# Single swaps in a nanobody against the nitrite reductase small subunit

The target is the bacterial nitrite reductase [NAD(P)H] small subunit.

Target sequence: MDKGKGGKYMNTQQVNLGSIDQIGLGHGHCFIVEGKKIAVFRLRGGELKAIEHLCPHDQGPLADGMIGDGKVVCPLHGHKFDLSTGEGSEGRECVKVFKIEEKDGQIFVEVF

Starting nanobody, numbered sequentially along the chain: QVQLQESGGGLVQPGGSLRLSCAASGFTDAPAGMGWVRQAPGEGREWVSAINWYSGRAYYADSVKGRFTIARDNVKNTLYLLMDSLKSDDTAVYYCARNTLGTRYDGLEYAYWGQGTQVTVSS

In silico complex, binder last:
Amino acid sequence: MDKGKGGKYMNTQQVNLGSIDQIGLGHGHCFIVEGKKIAVFRLRGGELKAIEHLCPHDQGPLADGMIGDGKVVCPLHGHKFDLSTGEGSEGRECVKVFKIEEKDGQIFVEVF
Amino acid sequence: QVQLQESGGGLVQPGGSLRLSCAASGFTDAPAGMGWVRQAPGEGREWVSAINWYSGRAYYADSVKGRFTIARDNVKNTLYLLMDSLKSDDTAVYYCARNTLGTRYDGLEYAYWGQGTQVTVSS
């Protein structure tokens, strides 16, 4: 059993979201994956980040938020979330983070 | 069938220690966060501690800060609460609680709850 490579035991399921070109550098895009709204961001360095799309404070659409310094700013009330950890800057709140990678120009996200 | 099952409760003397465990099973998603909530006899529920499941960052109510430690094991899908320096005021049923999506940690708005484990600190 290949546990170190995203093996079968961990119930890891990657979903191909298509071309990375769907997302501009410095921008986010909301994908619906098996009924879940996932905000995927393409950072200026080309790195991909994925978090839940709806802000837990007011359900603001995080994919539409401004990004900078590794954080996204919710467009409704300005709550900030770290794109690597999901932690809210005001403390005591968070968003779910999803593993994501780019391979050969395609986006793969783990939905579990 | 999703399930949260607490264990590790019991009777201890003041100043004693206990370790609570909460095994999560049947969930298809990793949680955003999990926590512990307690309910003393005749009182409402009181948030105790929570952890960001991805980062491992822990949060504590002021009443337990410095005495309790929350930890998680991603591989076993298990949440722990290490309770030291126990006082009679800590006597309560302790519930494990979970959200799949993000939320405020220090609230009582968890989507899933265990059945609880009794902790009794005898005077």

All structures and effects described here come from computational prediction, and none is measured.

## G to A at position 102

Swapping G for A in CDR3 makes the modelled interaction much weaker, so the starting nanobody remains the template. Binder G102 hydrogen-bonds through its backbone to target E52. The variant cannot be placed reliably, but even a methyl group may crowd this spot or restrict the backbone's shape.

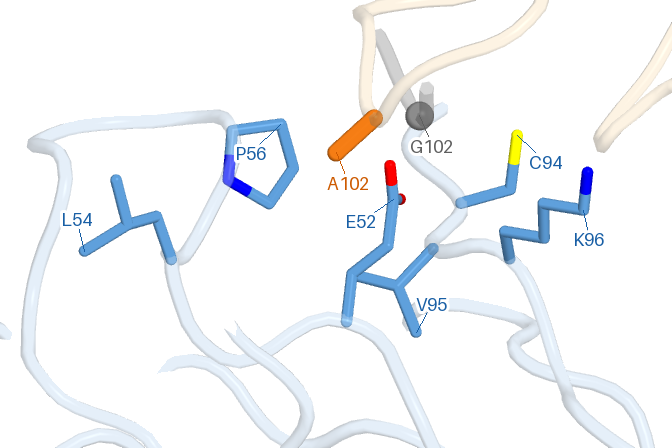
G to A at position 102, with the old side chain in gray, the new one in orange and target residues, including E52, P56 and V95, in blue. In every panel, a dashed line is a polar contact in that particular model; the text counts only contacts that most of the models share.

## R to N at position 104

With N in place of this CDR3 arginine, the modelled interaction weakens and the template stays. Binder R104 forms a salt bridge with target E93, which a short, neutral amide cannot reproduce. That is a plausible cause, though this design's pose is uncertain.

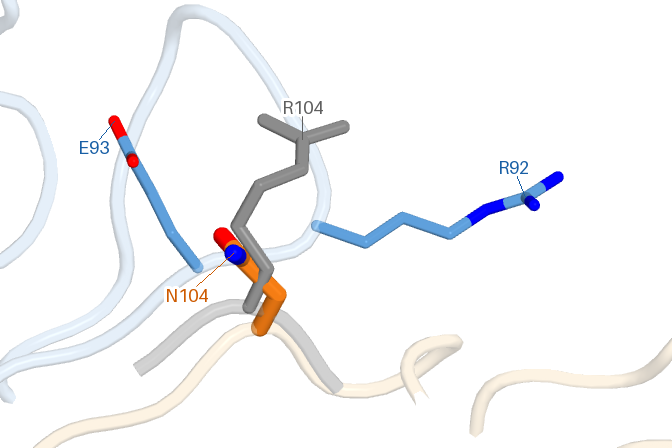
R to N at position 104, with target R92 and E93.

## A to S at position 32

This CDR1 swap gives a weaker modelled interaction and is dropped. Binder A32 rests against target K96. A hydroxyl may be harder to accommodate there, but no dependable pose is available to check.

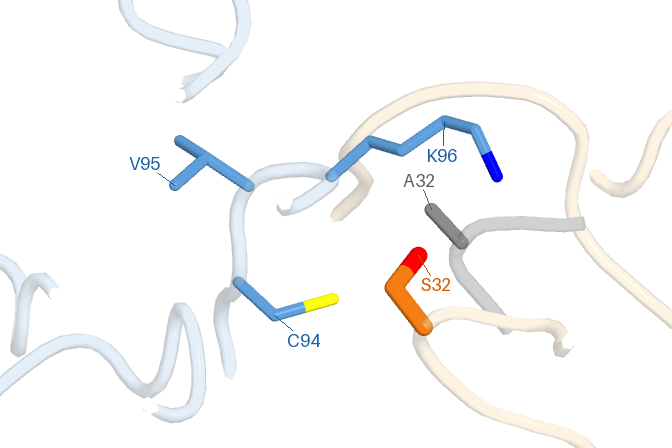
A to S at position 32, with target C94, V95 and K96.

## D to F at position 29

The modelled interaction becomes far weaker with F at this CDR1 position, leaving the template unchanged. Binder D29 makes a salt bridge with target K96 and lies against target F112. Phenylalanine removes the charge and adds a bulky ring. Either could matter, and the unreliable pose cannot separate them.

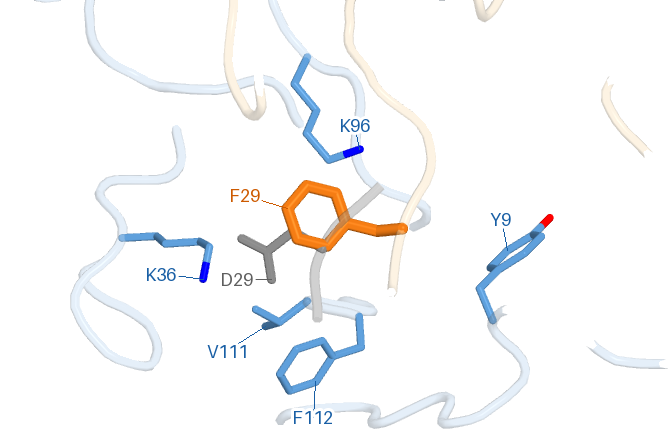
D to F at position 29, with target K96 and F112.

## G to M at position 102

Methionine sharply weakens the modelled interaction, so G stays. The design has no trustworthy pose, leaving the fate of the backbone hydrogen bond to target E52 unknown. Together with alanine, it suggests that neither a small nor a flexible side chain suits this position.

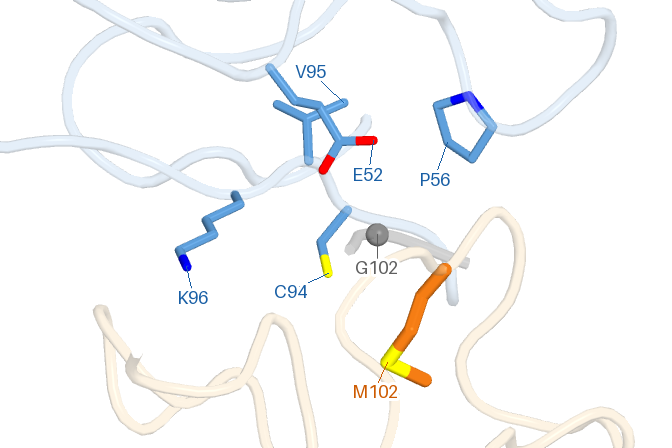
G to M at position 102, laid onto the earlier design's pose, with target E52, P56 and V95.

## T to G at position 103

The modelled interaction gets stronger with this CDR3 swap, and the design becomes the template. Both T and G make a main-chain hydrogen bond with the backbone of target C94, so that link does not need threonine's side chain.

Elsewhere, binder framework residues reach target R92: W47 by packing and Y60 by a backbone hydrogen bond. Binder Y54 gains a hydrogen bond to the backbone of target V97, while binder R104 loses its salt bridge to target E93. Glycine's flexibility may let the nanobody settle into a better overall fit.

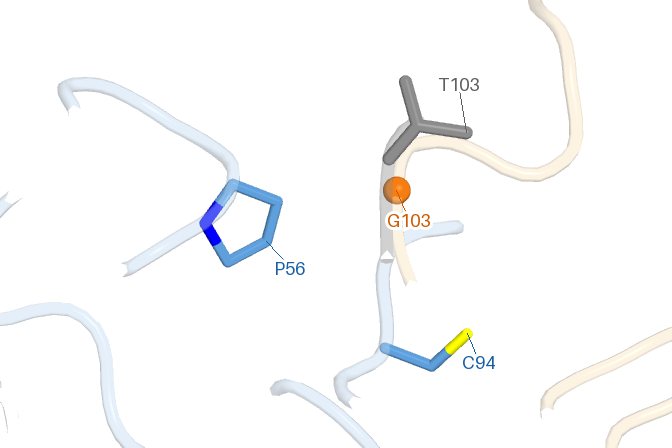
T to G at position 103, with target P56 and C94.

## D to I at position 29

Against the new template, isoleucine weakens the modelled interaction and is not kept. It touches target K96 and F112 but cannot form aspartate's salt bridge to K96. Nonpolar packing appears to be a poor substitute, even with a new contact between binder N77 and target G7.

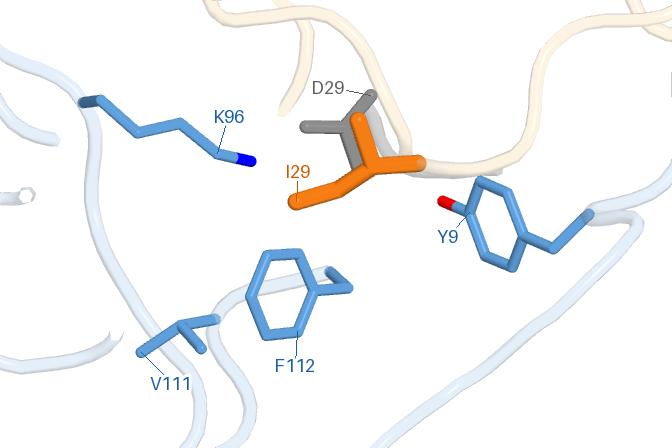
D to I at position 29, with target K96 and F112.

## D to Q at position 29

Glutamine leaves the modelled interaction about level, and the template keeps D. The salt bridge to target K96 gives way to packing against target V111 and F112 and a hydrogen bond to the F112 backbone. Target K96 gains a hydrogen bond from binder Y54 and loses contact with binder A32. The new polar links may compensate for the missing charge pair.

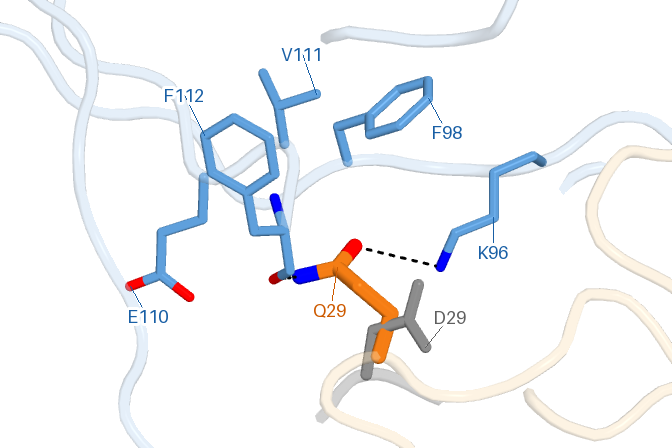
D to Q at position 29, with target K96, V111 and F112.

## L to K at position 101

This CDR3 swap makes little difference to the modelled interaction and is not carried forward. Leucine lies against target E52 and K96, whereas lysine only grazes E52 and forms no salt bridge. Binder A30 and A32 also lose their contacts with target K96. The contacts do not explain why these losses cost so little.

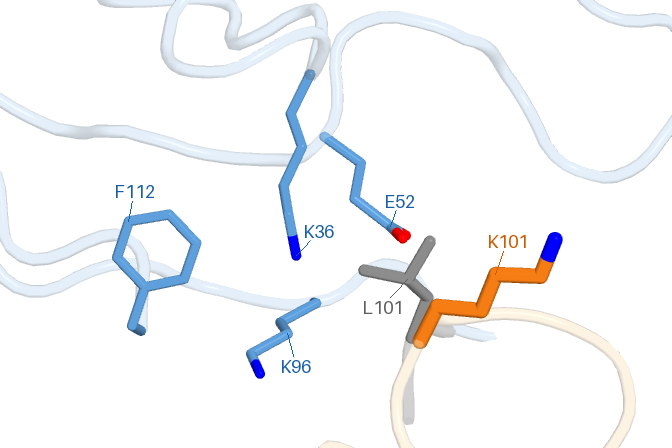
L to K at position 101, with target E52 and K96.

## Y to I at position 54

A much stronger modelled interaction follows this CDR2 swap, which joins G103 in the template. Isoleucine keeps tyrosine's packing against target T85 and V97 but gives up the hydrogen bond to the V97 backbone. Binder A32 also loses contact with target K96. A compact, branched side chain may fit the T85 and V97 patch better than a large ring, although the contacts alone do not account for so large a gain.

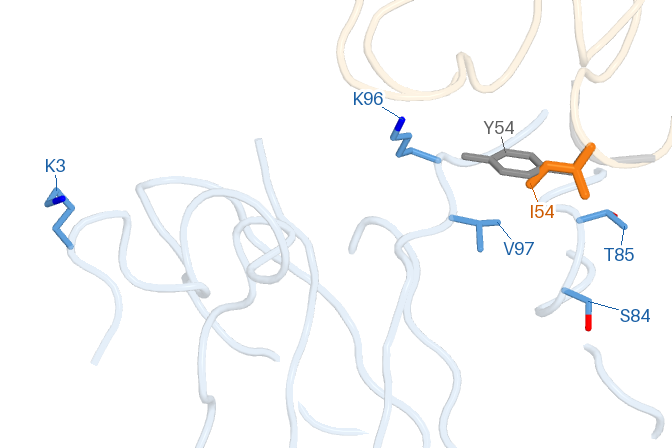
Y to I at position 54, with target T85 and V97.

## Y to A at position 105

Cutting this CDR3 tyrosine back to alanine makes the modelled interaction far weaker, and Y stays. In the template, binder Y105 hydrogen-bonds to target E87 and spreads across target R92, E93 and C94. Alanine retains only the backbone hydrogen bond and packing with R92. Binder N52 also loses its hydrogen bond to target E87, while binder A32 regains contact with target K96. The ring and its hydroxyl appear to hold this region together.

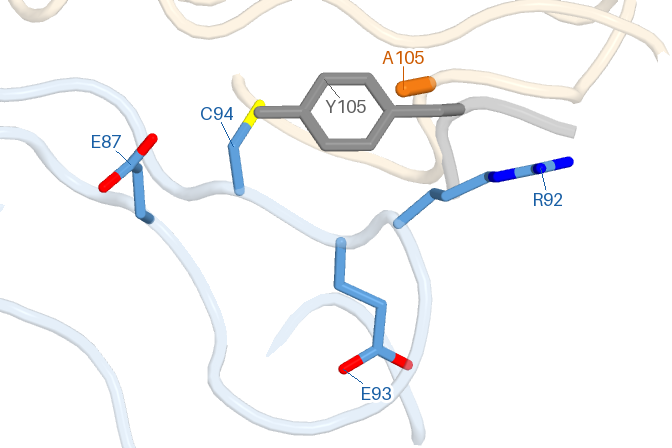
Y to A at position 105, with target E87, R92, E93 and C94.

## G to W at position 102

The modelled interaction weakens greatly with tryptophan, and the swap is dropped. The ring contacts target E52, P56 and V95, but glycine's backbone hydrogen bond to E52 disappears. Binder S55 replaces N52 in hydrogen-bonding to target E87, and binder L101 gains a backbone bond with target K96. Since A, M and W all carry a heavy cost, the loop probably depends on glycine's close approach or backbone freedom.

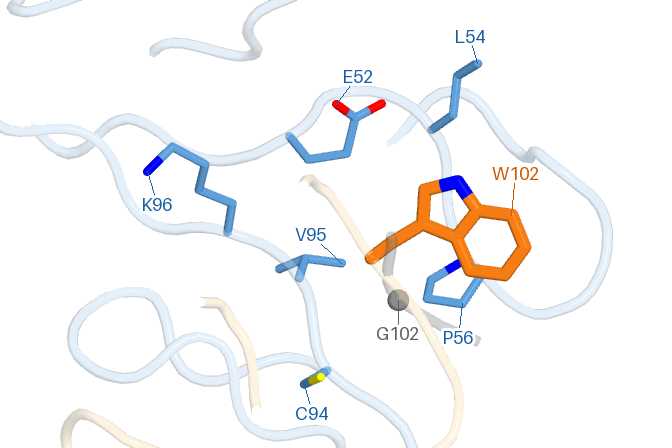
G to W at position 102, with target E52, P56 and V95.

## T to D at position 28

The modelled interaction holds roughly steady after this CDR1 swap, and the template keeps T. Threonine only brushes target F112, while aspartate sits against target N11 and F112. Its charge finds no partner, which may be why the added contact brings no clear benefit.

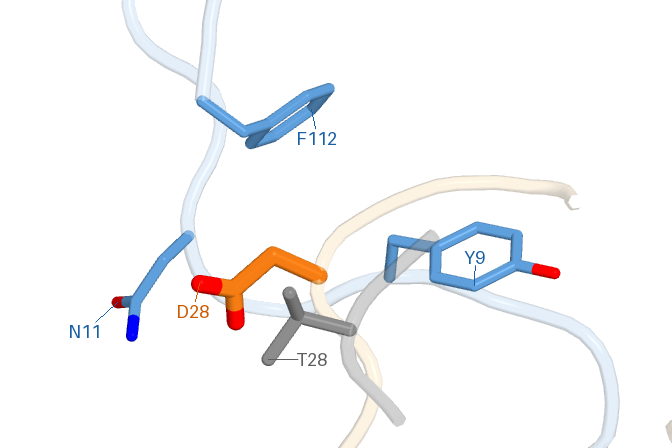
T to D at position 28, with target N11 and F112.

## A to D at position 30

Aspartate here leaves the modelled interaction essentially unchanged, so A remains. Both residues hydrogen-bond to target K96 through the CDR1 backbone, and the new carboxylate adds no salt bridge. The main chain seems to supply what matters.

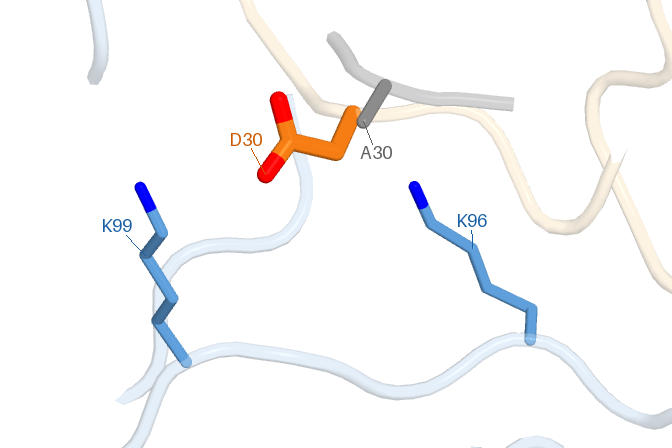
A to D at position 30, with target K96 and K99.

## Y to I at position 105

This design has a weaker modelled interaction and does not replace the template. Like alanine, isoleucine keeps the backbone bond and packing with target R92 but loses target E87, E93 and C94. Hydrogen bonds from binder N52 to target E87 and binder Y60 to target R92 also go. Its bulk may soften the loss relative to alanine, though the contacts do not show how.

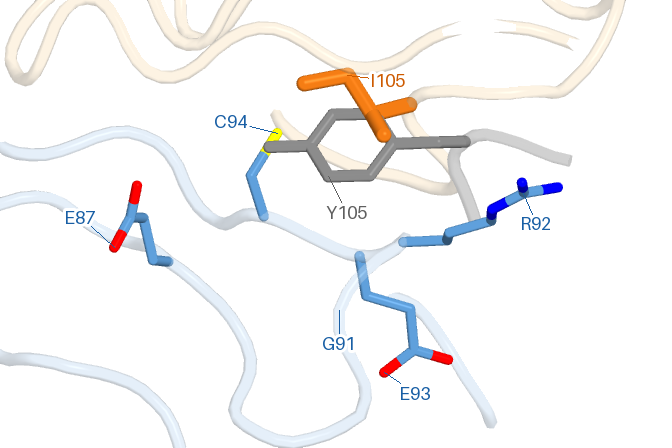
Y to I at position 105, with target E87, R92, E93 and C94.

## T to A at position 100

Alanine at this CDR3 position strengthens the modelled interaction and enters the template. Old and new residues alike scarcely reach target K96. The only new feature puts binder R98 near that lysine, a like-charge pairing that does not explain the gain. An indirect effect on loop shape is possible.

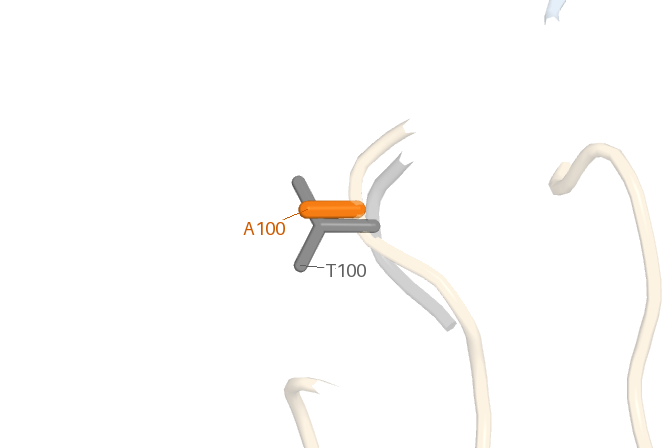
T to A at position 100, with no target residue close enough to be drawn.

## L to E at position 101

With glutamate, the modelled interaction is much weaker, and the template keeps L. Leucine's packing against target K96 is exchanged for a salt bridge with target K36, but the new negative charge also lies near target E52. Hydrogen bonds from binder A30 to target K96 and binder N52 to target E87 are lost. These costs probably outweigh both the salt bridge and the separation of binder K65 from the like-charged target R92.

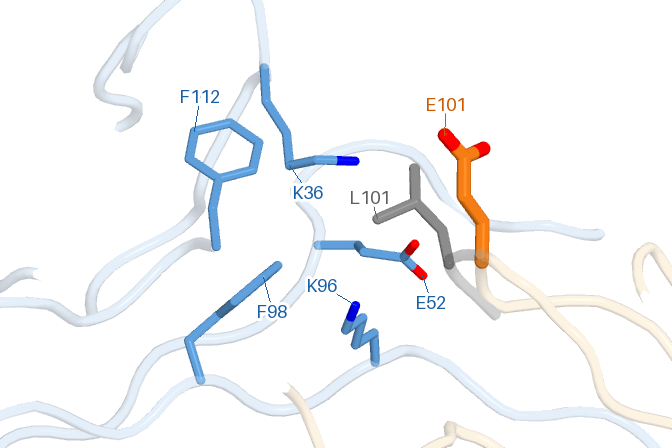
L to E at position 101, with target K36, E52 and K96.

## The combined swaps at positions 54, 100 and 103

The best design in the series carries Y to I at position 54, T to A at position 100 and T to G at position 103. Its modelled interaction is much stronger than the starting nanobody's, and its interface is predicted with confidence.

Final sequence: QVQLQESGGGLVQPGGSLRLSCAASGFTDAPAGMGWVRQAPGEGREWVSAINWISGRAYYADSVKGRFTIARDNVKNTLYLLMDSLKSDDTAVYYCARNALGGRYDGLEYAYWGQGTQVTVSS

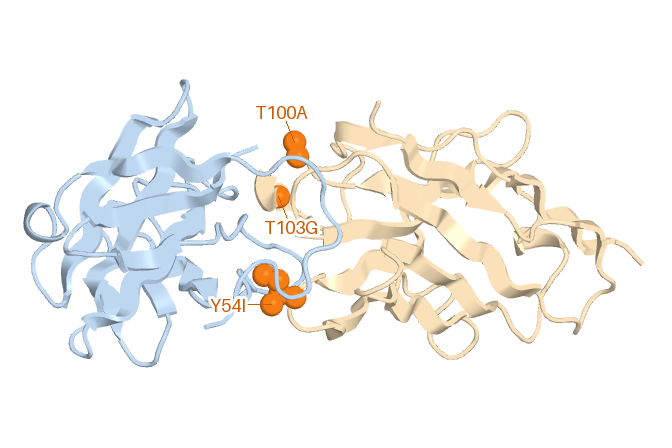
The whole final complex, with the target in pale blue, the binder in pale orange and side chains that differ from the start as orange spheres.

## What this target wants from a binder

The predictions favor a CDR3 that meets this loop-rich site closely through its backbone. That means glycine at binder positions 102 and 103, bonding to target E52 and C94, and alanine over threonine at 100. Binder Y105 supplies a key side chain spanning target E87 and R92 to C94. Around it, binder N52, R57 and Y59 engage target E87, and binder W47, Y60 and D106 engage target R92, although no swap tests their individual worth.

Elsewhere in the binder, the predictions favor compact, hydrophobic isoleucine at 54, against target T85 and V97. Position 29 does best with a polar side chain, either D pairing with target K96 or Q bonding to target F112. Aspartate at 28 or 30 and lysine at 101 are tolerated without clear gain.

The predictions argue against adding a side chain at binder position 102, removing the ring at 105, placing a hydrophobic residue at 29 or putting a negative charge at 101. In the starting nanobody, they also disfavor S at 32 and N at 104.